# Designing a minibinder against a bacterial phytochrome domain protein

The starting design was a 91-residue helical minibinder, directed at a bacterial phytochrome chromophore attachment site domain-containing protein. All structures here were modeled, so every effect on binding is a prediction.

Target sequence: MVQTLHSLVSSLAIAQNESELRSRFMDCARELFEAETWGWKSLNDRFEIVDCELQGVSNTILKHYQEVGCDRDPLMRFAIEHHTPVHEQIIFTSEQWQCSLIYQHVFSRYHIEHIAIAPIIGNGRLLGKMYVART

Starting binder: MKKDKKYFLVLKLYAIISAIELLMVMFPFSEDVIEEYEEIKEEVFEFEKNSESGGVKEDESRRRYERIMKRLDDLVEKIEEEYEEREEEEQ

Predicted complex (target, then binder):
Amino acid sequence: MVQTLHSLVSSLAIAQNESELRSRFMDCARELFEAETWGWKSLNDRFEIVDCELQGVSNTILKHYQEVGCDRDPLMRFAIEHHTPVHEQIIFTSEQWQCSLIYQHVFSRYHIEHIAIAPIIGNGRLLGKMYVART
Amino acid sequence: MKKDKKYFLVLKLYAIISAIELLMVMFPFSEDVIEEYEEIKEEVFEFEKNSESGGVKEDESRRRYERIMKRLDDLVEKIEEEYEEREEEEQ
């Protein structure tokens, strides 16, 4: 795990553009976080997703996420509001999480039980987010 | 350097910081690591503010970026040393 952190930082450091930066993160994330699902989302100035890469889960999850809407994702709202990483246990008891709309409509359908996200914030603006998840 | 290149350097720094933050949510680190991490985060924030406001020379921005990257590399080495020490003690 710790050796892969050095590899991730070194790999990201030599990236020449955002697409390469994202690809290098996606290559390292599984091992570093021992993740079953991981991803990167890029956002525009209106906080709309302009690019999304997912591994370990069907891309159909994006359709169900859109049906809920980013504005009803409590993890995303918390991370943006506090400029901090978040996992569901910081905000919710297990019962509250399992009763949430985002869990029931999106994550439970794909057997995703635990999620951590980190916003990428620059100049007071959300540029994107990284996320990792487990069953 | 051009505006796009400055924004990419800022994005790269925050991407690295976000990856470390994900790791910190998942695994405990020593207080010394957390303190250094927080100082680096403040330095990245100041670098971002200078890049956004303009008026900072391109070579100064590059030097600040390189200094932050070196500090991040040193932090990773410290994390690796602490992790290795824990594994040796657990044997």

Binder helix 1 lay across the target's helices and strands, with binder L22 among target F33, A116, I117, A118, M130 and V132. Helix 2 reached the target loop at N123, and helix 3 ran beside the target's N-terminal helix. Substitutions always refer to the binder.

## 1. E48R + D73P

E48, in helix 2, touched target G122 and hydrogen-bonded to the N123 backbone; D73, in helix 3, grazed target V9. Per the model, E48R + D73P probably left recognition of the target intact, and it was not kept. The binder shifted and R48 hydrogen-bonded to target H83, perhaps offsetting the lost bond, while P73 had no lasting contact.

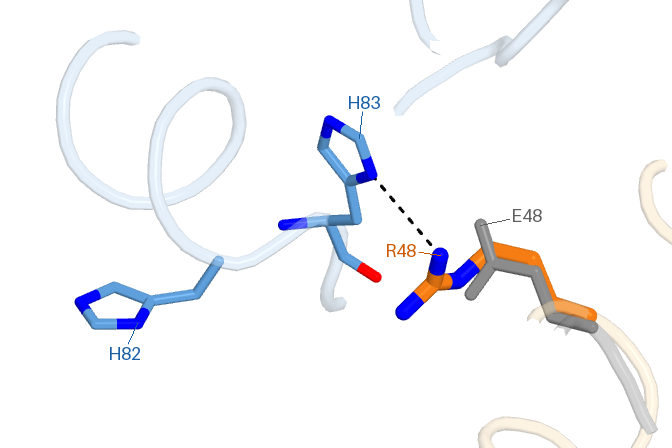
E48R near target H82 and H83, with the old binder overlaid on the new pose (old side chain gray, new orange, target blue). The close-ups each come from a single predicted structure, whose polar contacts are dashed; the discussion ignores those that don't recur across predictions.

## 2. L11Y + E80V

L11, in helix 1, rested against target E18 and L21, and E80, in helix 3, against target V2. Compared with the running best, the computed outcome was positive for binding, and this variant took its place. Y11 hydrogen-bonded to target E18 and W40 and also touched L21 and L127, while V80 met target L5 and H6. Either the new bonds or the more hydrophobic helix 3 contact could explain the gain.

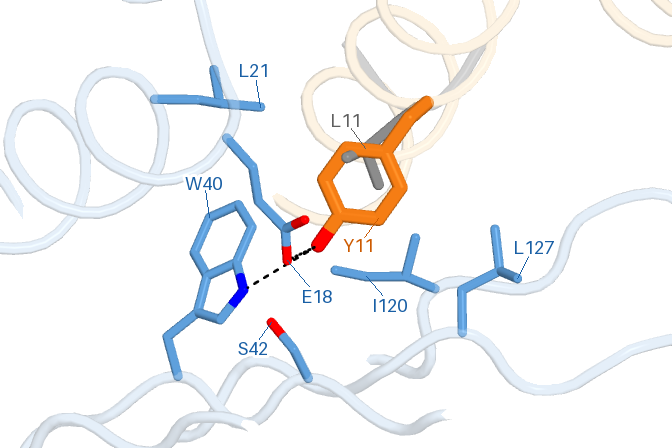
L11Y with target E18, L21, W40 and L127.

## 3. F45D + E48L

In helix 2, F45 skimmed target N123, and E48 bonded to that residue's backbone. The predicted verdict was an equivalent binder, so the running best stayed. D45 made no persistent contact, and L48 touched target N123 without a hydrogen bond, suggesting that this bond was dispensable.

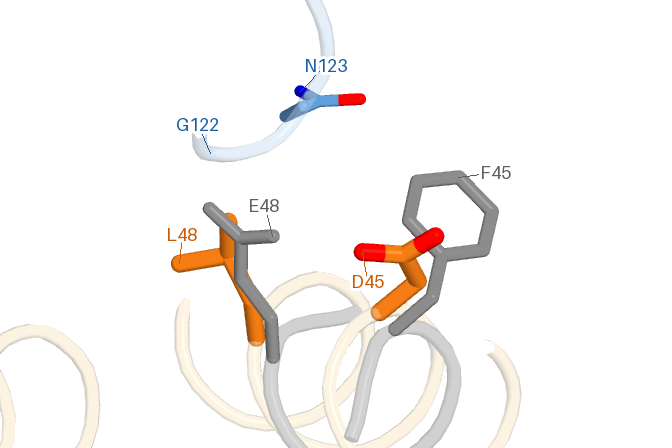
E48L and F45D beside target G122 and N123.

## 4. A15K + E21R

In helix 1, A15 sat against target W40, and E21 against target P85. For this binder, the pair was predicted to hinder binding greatly and was discarded. K15 met target F25 and W40, and R21 still touched P85, but neighboring binder residues lost contacts. A long, charged lysine may have fitted poorly among these aromatic rings.

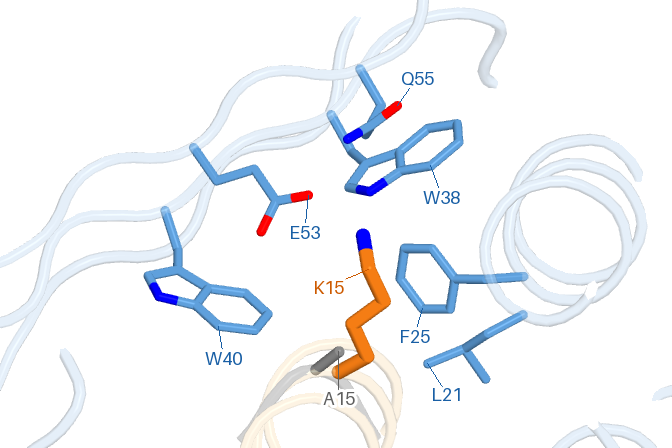
A15K near target L21, F25 and W40, with the old binder overlaid on the new pose.

## 5. I16H + L22G

I16, in helix 1, touched target L12, while L22 filled the hydrophobic patch around target F33 and V132. Per the model, I16H + L22G probably impaired recognition severely, and it was dropped. No reliable bound arrangement emerged, so new contacts could not be assigned. Glycine would empty the patch and loosen the helix, and histidine would add polarity beside a target leucine.

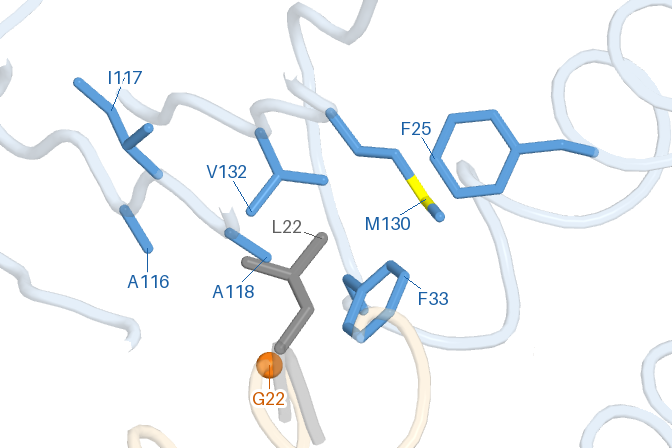
L22G with target F33, A116, I117, A118, M130 and V132.

## 6. S18P + E48D

S18, in helix 1, hydrogen-bonded to the target P119 backbone and touched M130; E48 bonded to the target N123 backbone. Against the running best, the computed outcome was strongly negative, and the variant was set aside. D48 kept its bond, whereas P18 touched target A118, I120 and M130 without one. Proline, which also disrupts helices, was the likelier cause.

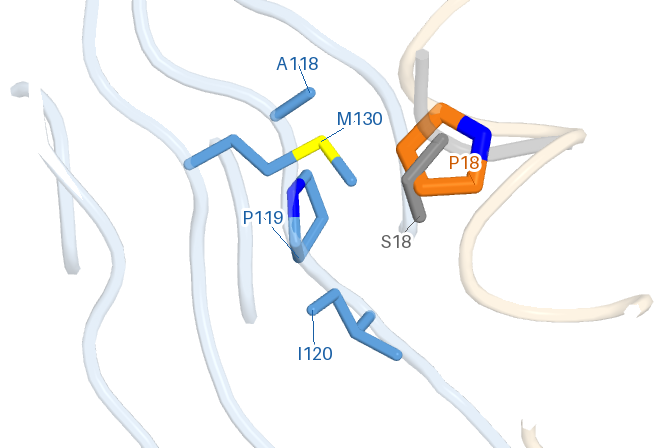
S18P among target A118, P119, I120 and M130.

## 7. F8I + A15H

F8, in helix 1, covered target A15 through E18 and L21, while the binder's own A15 touched target W40. The predicted verdict was an impaired binder, which was not retained. I8 reached only target Q16 and N17. H15 met target L21 and M130, and binder Y11 lost its packing against target L21 and W40. Reduced coverage and crowding were both plausible causes.

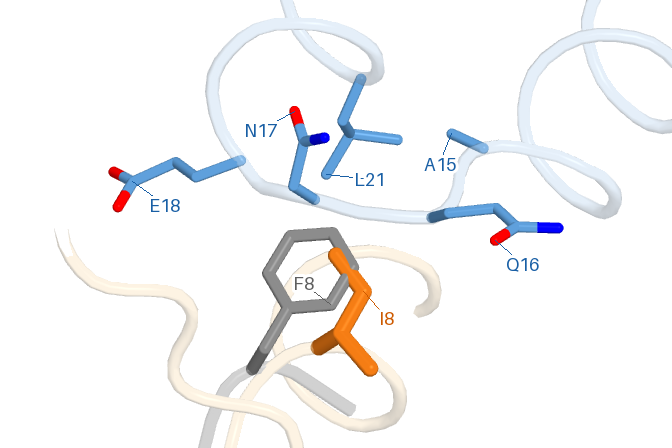
F8I beside target A15, Q16, N17, E18 and L21.

## 8. K12M + E52L

K12, in helix 1, hydrogen-bonded to the backbone of target A13 and A15; E52, in helix 2, brushed target N123. These substitutions were predicted to hinder binding sharply and went no further. M12 touched target A15 and L21, and L52 touched N123. Methionine cannot replace lysine's hydrogen bonds to backbone carbonyls, which probably mattered here.

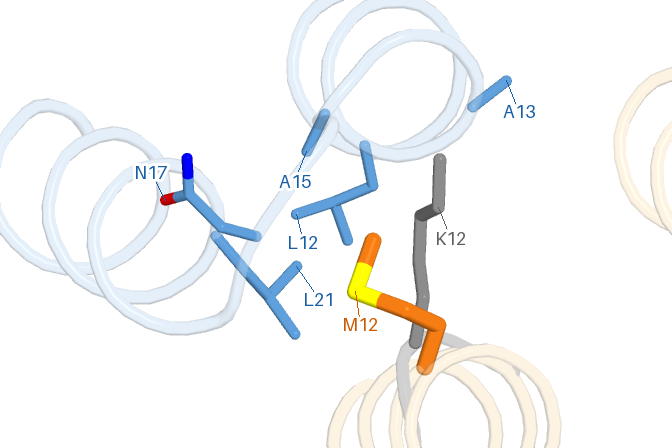
K12M near target L12, A13, A15, N17 and L21.

## 9. M69N + D73I

In helix 3, M69 lay against target A13 and D73 against target V9. Per the model, the pair probably impaired recognition, so the running best was unchanged. N69 and I73 only grazed those partners, and binder L72 lost target V9. Looser packing along the target helix may have been responsible.

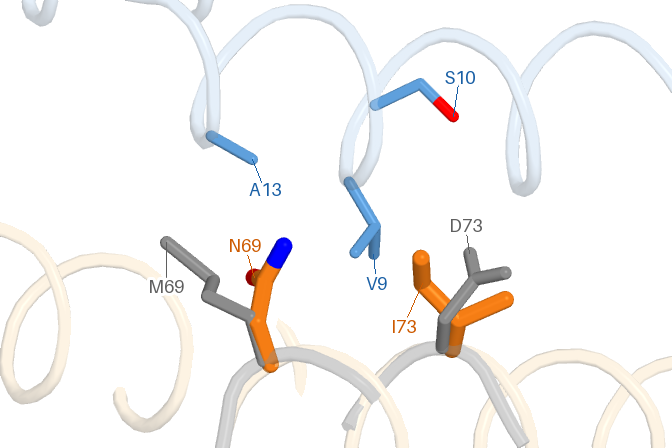
M69N and D73I facing target V9, S10 and A13.

## 10. I16M + L22V

I16 contacted target L12, and L22 spanned target F33, A116 to A118 and V132. Relative to the running best, the computed outcome was strongly negative, and the variant was dropped. M16 added target A13, but V22 retained only F33 and V132. Valine seemed too short to fill the patch.

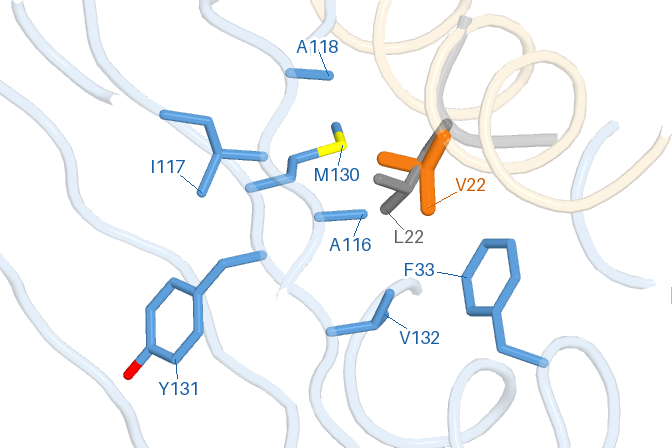
L22V with target F33, A116, I117, A118 and V132.

## 11. L22R + F45G

L22 occupied that same patch, and F45 lay at the fringe of target N123. The predicted verdict was a greatly impaired binder, and it was discarded. R22 touched only target F33 and A116, and G45 had no stable partner. Placing a charge on a hydrophobic surface was probably costly, though glycine could also have weakened helix 2.

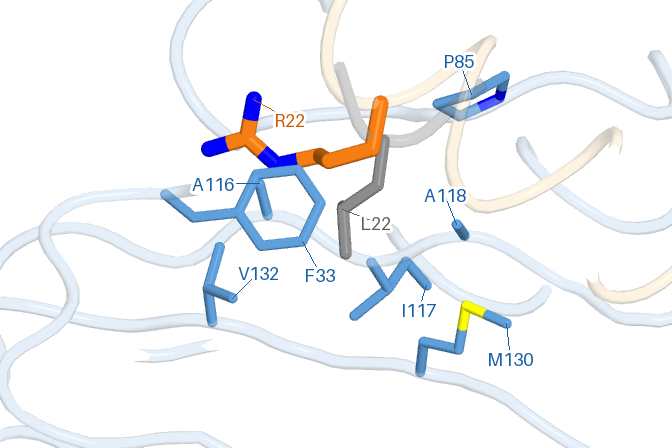
L22R with target F33, P85, A116 and V132.

## 12. Y7V + L22V

Y7, in helix 1, lightly brushed target R125 and L127, while L22 sat in its hydrophobic patch. For this binder, the pair was expected to hinder binding and was not kept. V7 made no regular contact, and V22 again lost target A116 to A118. The shared substitution pointed to valine at 22, although the larger loss in variant 10 suggested that the accompanying change also mattered.

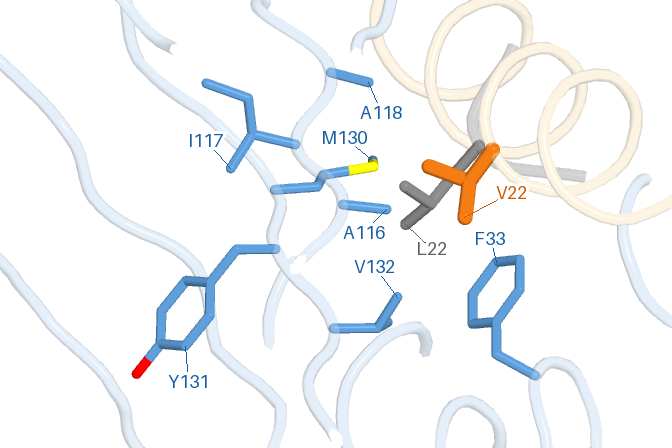
L22V facing target F33, A116, I117, A118 and V132.

## 13. Y14F + Y83D

Y14, in helix 1, touched target I121 and G122; Y83, in helix 3, covered target M1 and V2. Per the model, this variant probably impaired recognition, and it was left behind. F14 preserved both contacts, whereas D83 lost target M1. Trading a ring for a small acid beside hydrophobic residues was the likelier problem.

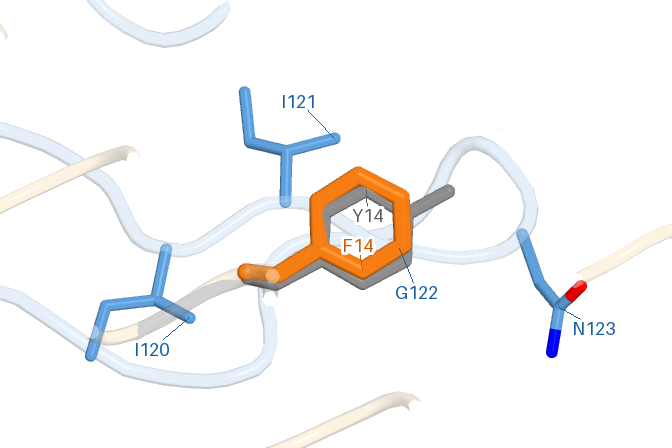
Y14F beside target I120, I121, G122 and N123.

## 14. L23M + Y65F

L23, in helix 1, touched target L32 and F33, and Y65, in helix 3, skimmed target A13. The computed outcome was flat for binding, so the running best stayed. M23 retained only target F33, and F65 still skimmed A13. Both changes were conservative, which may explain the tolerance.

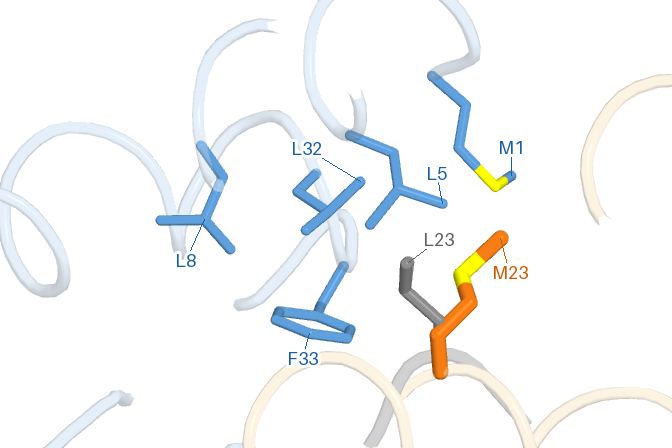
L23M near target M1, L5, L8, L32 and F33.

## 15. Y7F + E52K

Y7 had marginal contact with target R125 and L127, as did E52 with target N123. The predicted verdict was an equivalent binder, which was not adopted. F7 had no consistent contact and K52 stayed at the edge of target N123, suggesting that both positions were peripheral.

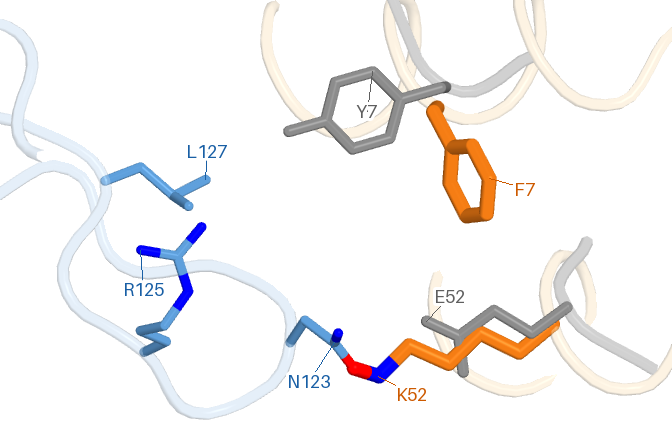
E52K and Y7F near target N123, R125 and L127.

## 16. Y14L + L23F

Y14 rested on target I121 and G122, and L23 on target L32 and F33. For this binder, the pair was predicted to help binding, and it became the running best. L14 kept only target I121, while F23 added target M1 and L5 to its partners. The larger ring plausibly filled this hydrophobic corner better, though its effect was never separated from that of Y14L.

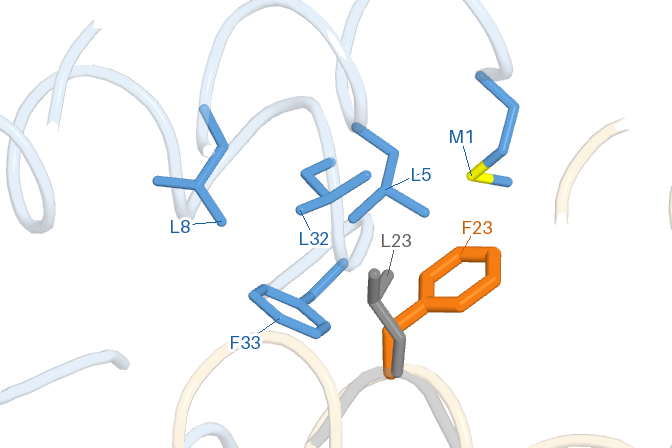
L23F among target M1, L5, L8, L32 and F33.

## 17. Y11K + D73K

Y11 hydrogen-bonded to target E18 and touched L21 and L127; D73 grazed target V9. Per the model, the pair probably left recognition intact, and it was not carried forward. K11 formed a salt bridge with target E18, perhaps compensating for the lost ring contacts, while K73 remained marginal.

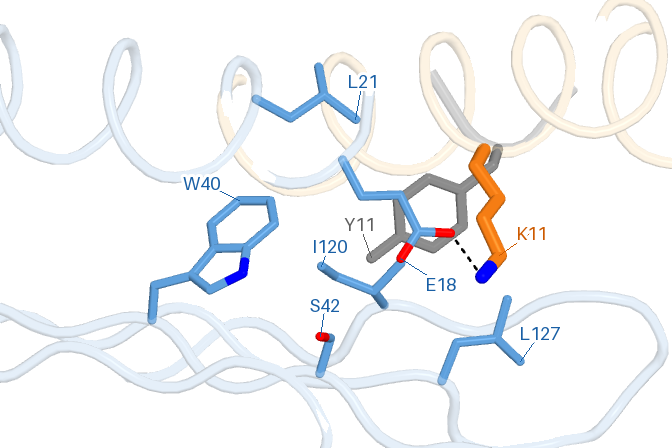
Y11K with target E18, L21, W40 and L127.

## What the target wants from a binder

The best design was variant 16, carrying L11Y + Y14L + L23F + E80V. It was predicted to bind far better than the start, with a confidently modeled interface.

Final binder: MKKDKKYFLVYKLLAIISAIELFMVMFPFSEDVIEEYEEIKEEVFEFEKNSESGGVKEDESRRRYERIMKRLDDLVEKIVEEYEEREEEEQ

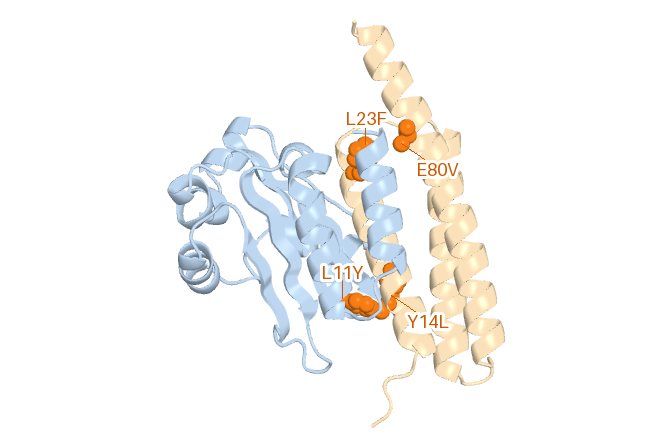
The final complex, with the target pale blue, the binder pale orange and the substituted side chains as orange spheres.

Because substitutions came in pairs, lessons about single positions remained inferences. The predictions favored a mainly hydrophobic face on binder helix 1: leucine at 22 against target F33 and the nearby strands, phenylalanine at 8 and 23, isoleucine at 16 and a small alanine at 15. They also favored polar anchors, with binder K12 and S18 bonding to target backbone, and tyrosine or lysine at 11 engaging target E18.

On helix 3, the preferred designs had M69, V80 and Y83 along the target's N-terminal helix, while binder position 48 tolerated quite different side chains. The predictions argued against shrinking or charging position 22, enlarging 15, putting proline at 18, removing the hydrogen-bond donor at 12, or placing small polar residues at 69 and 83.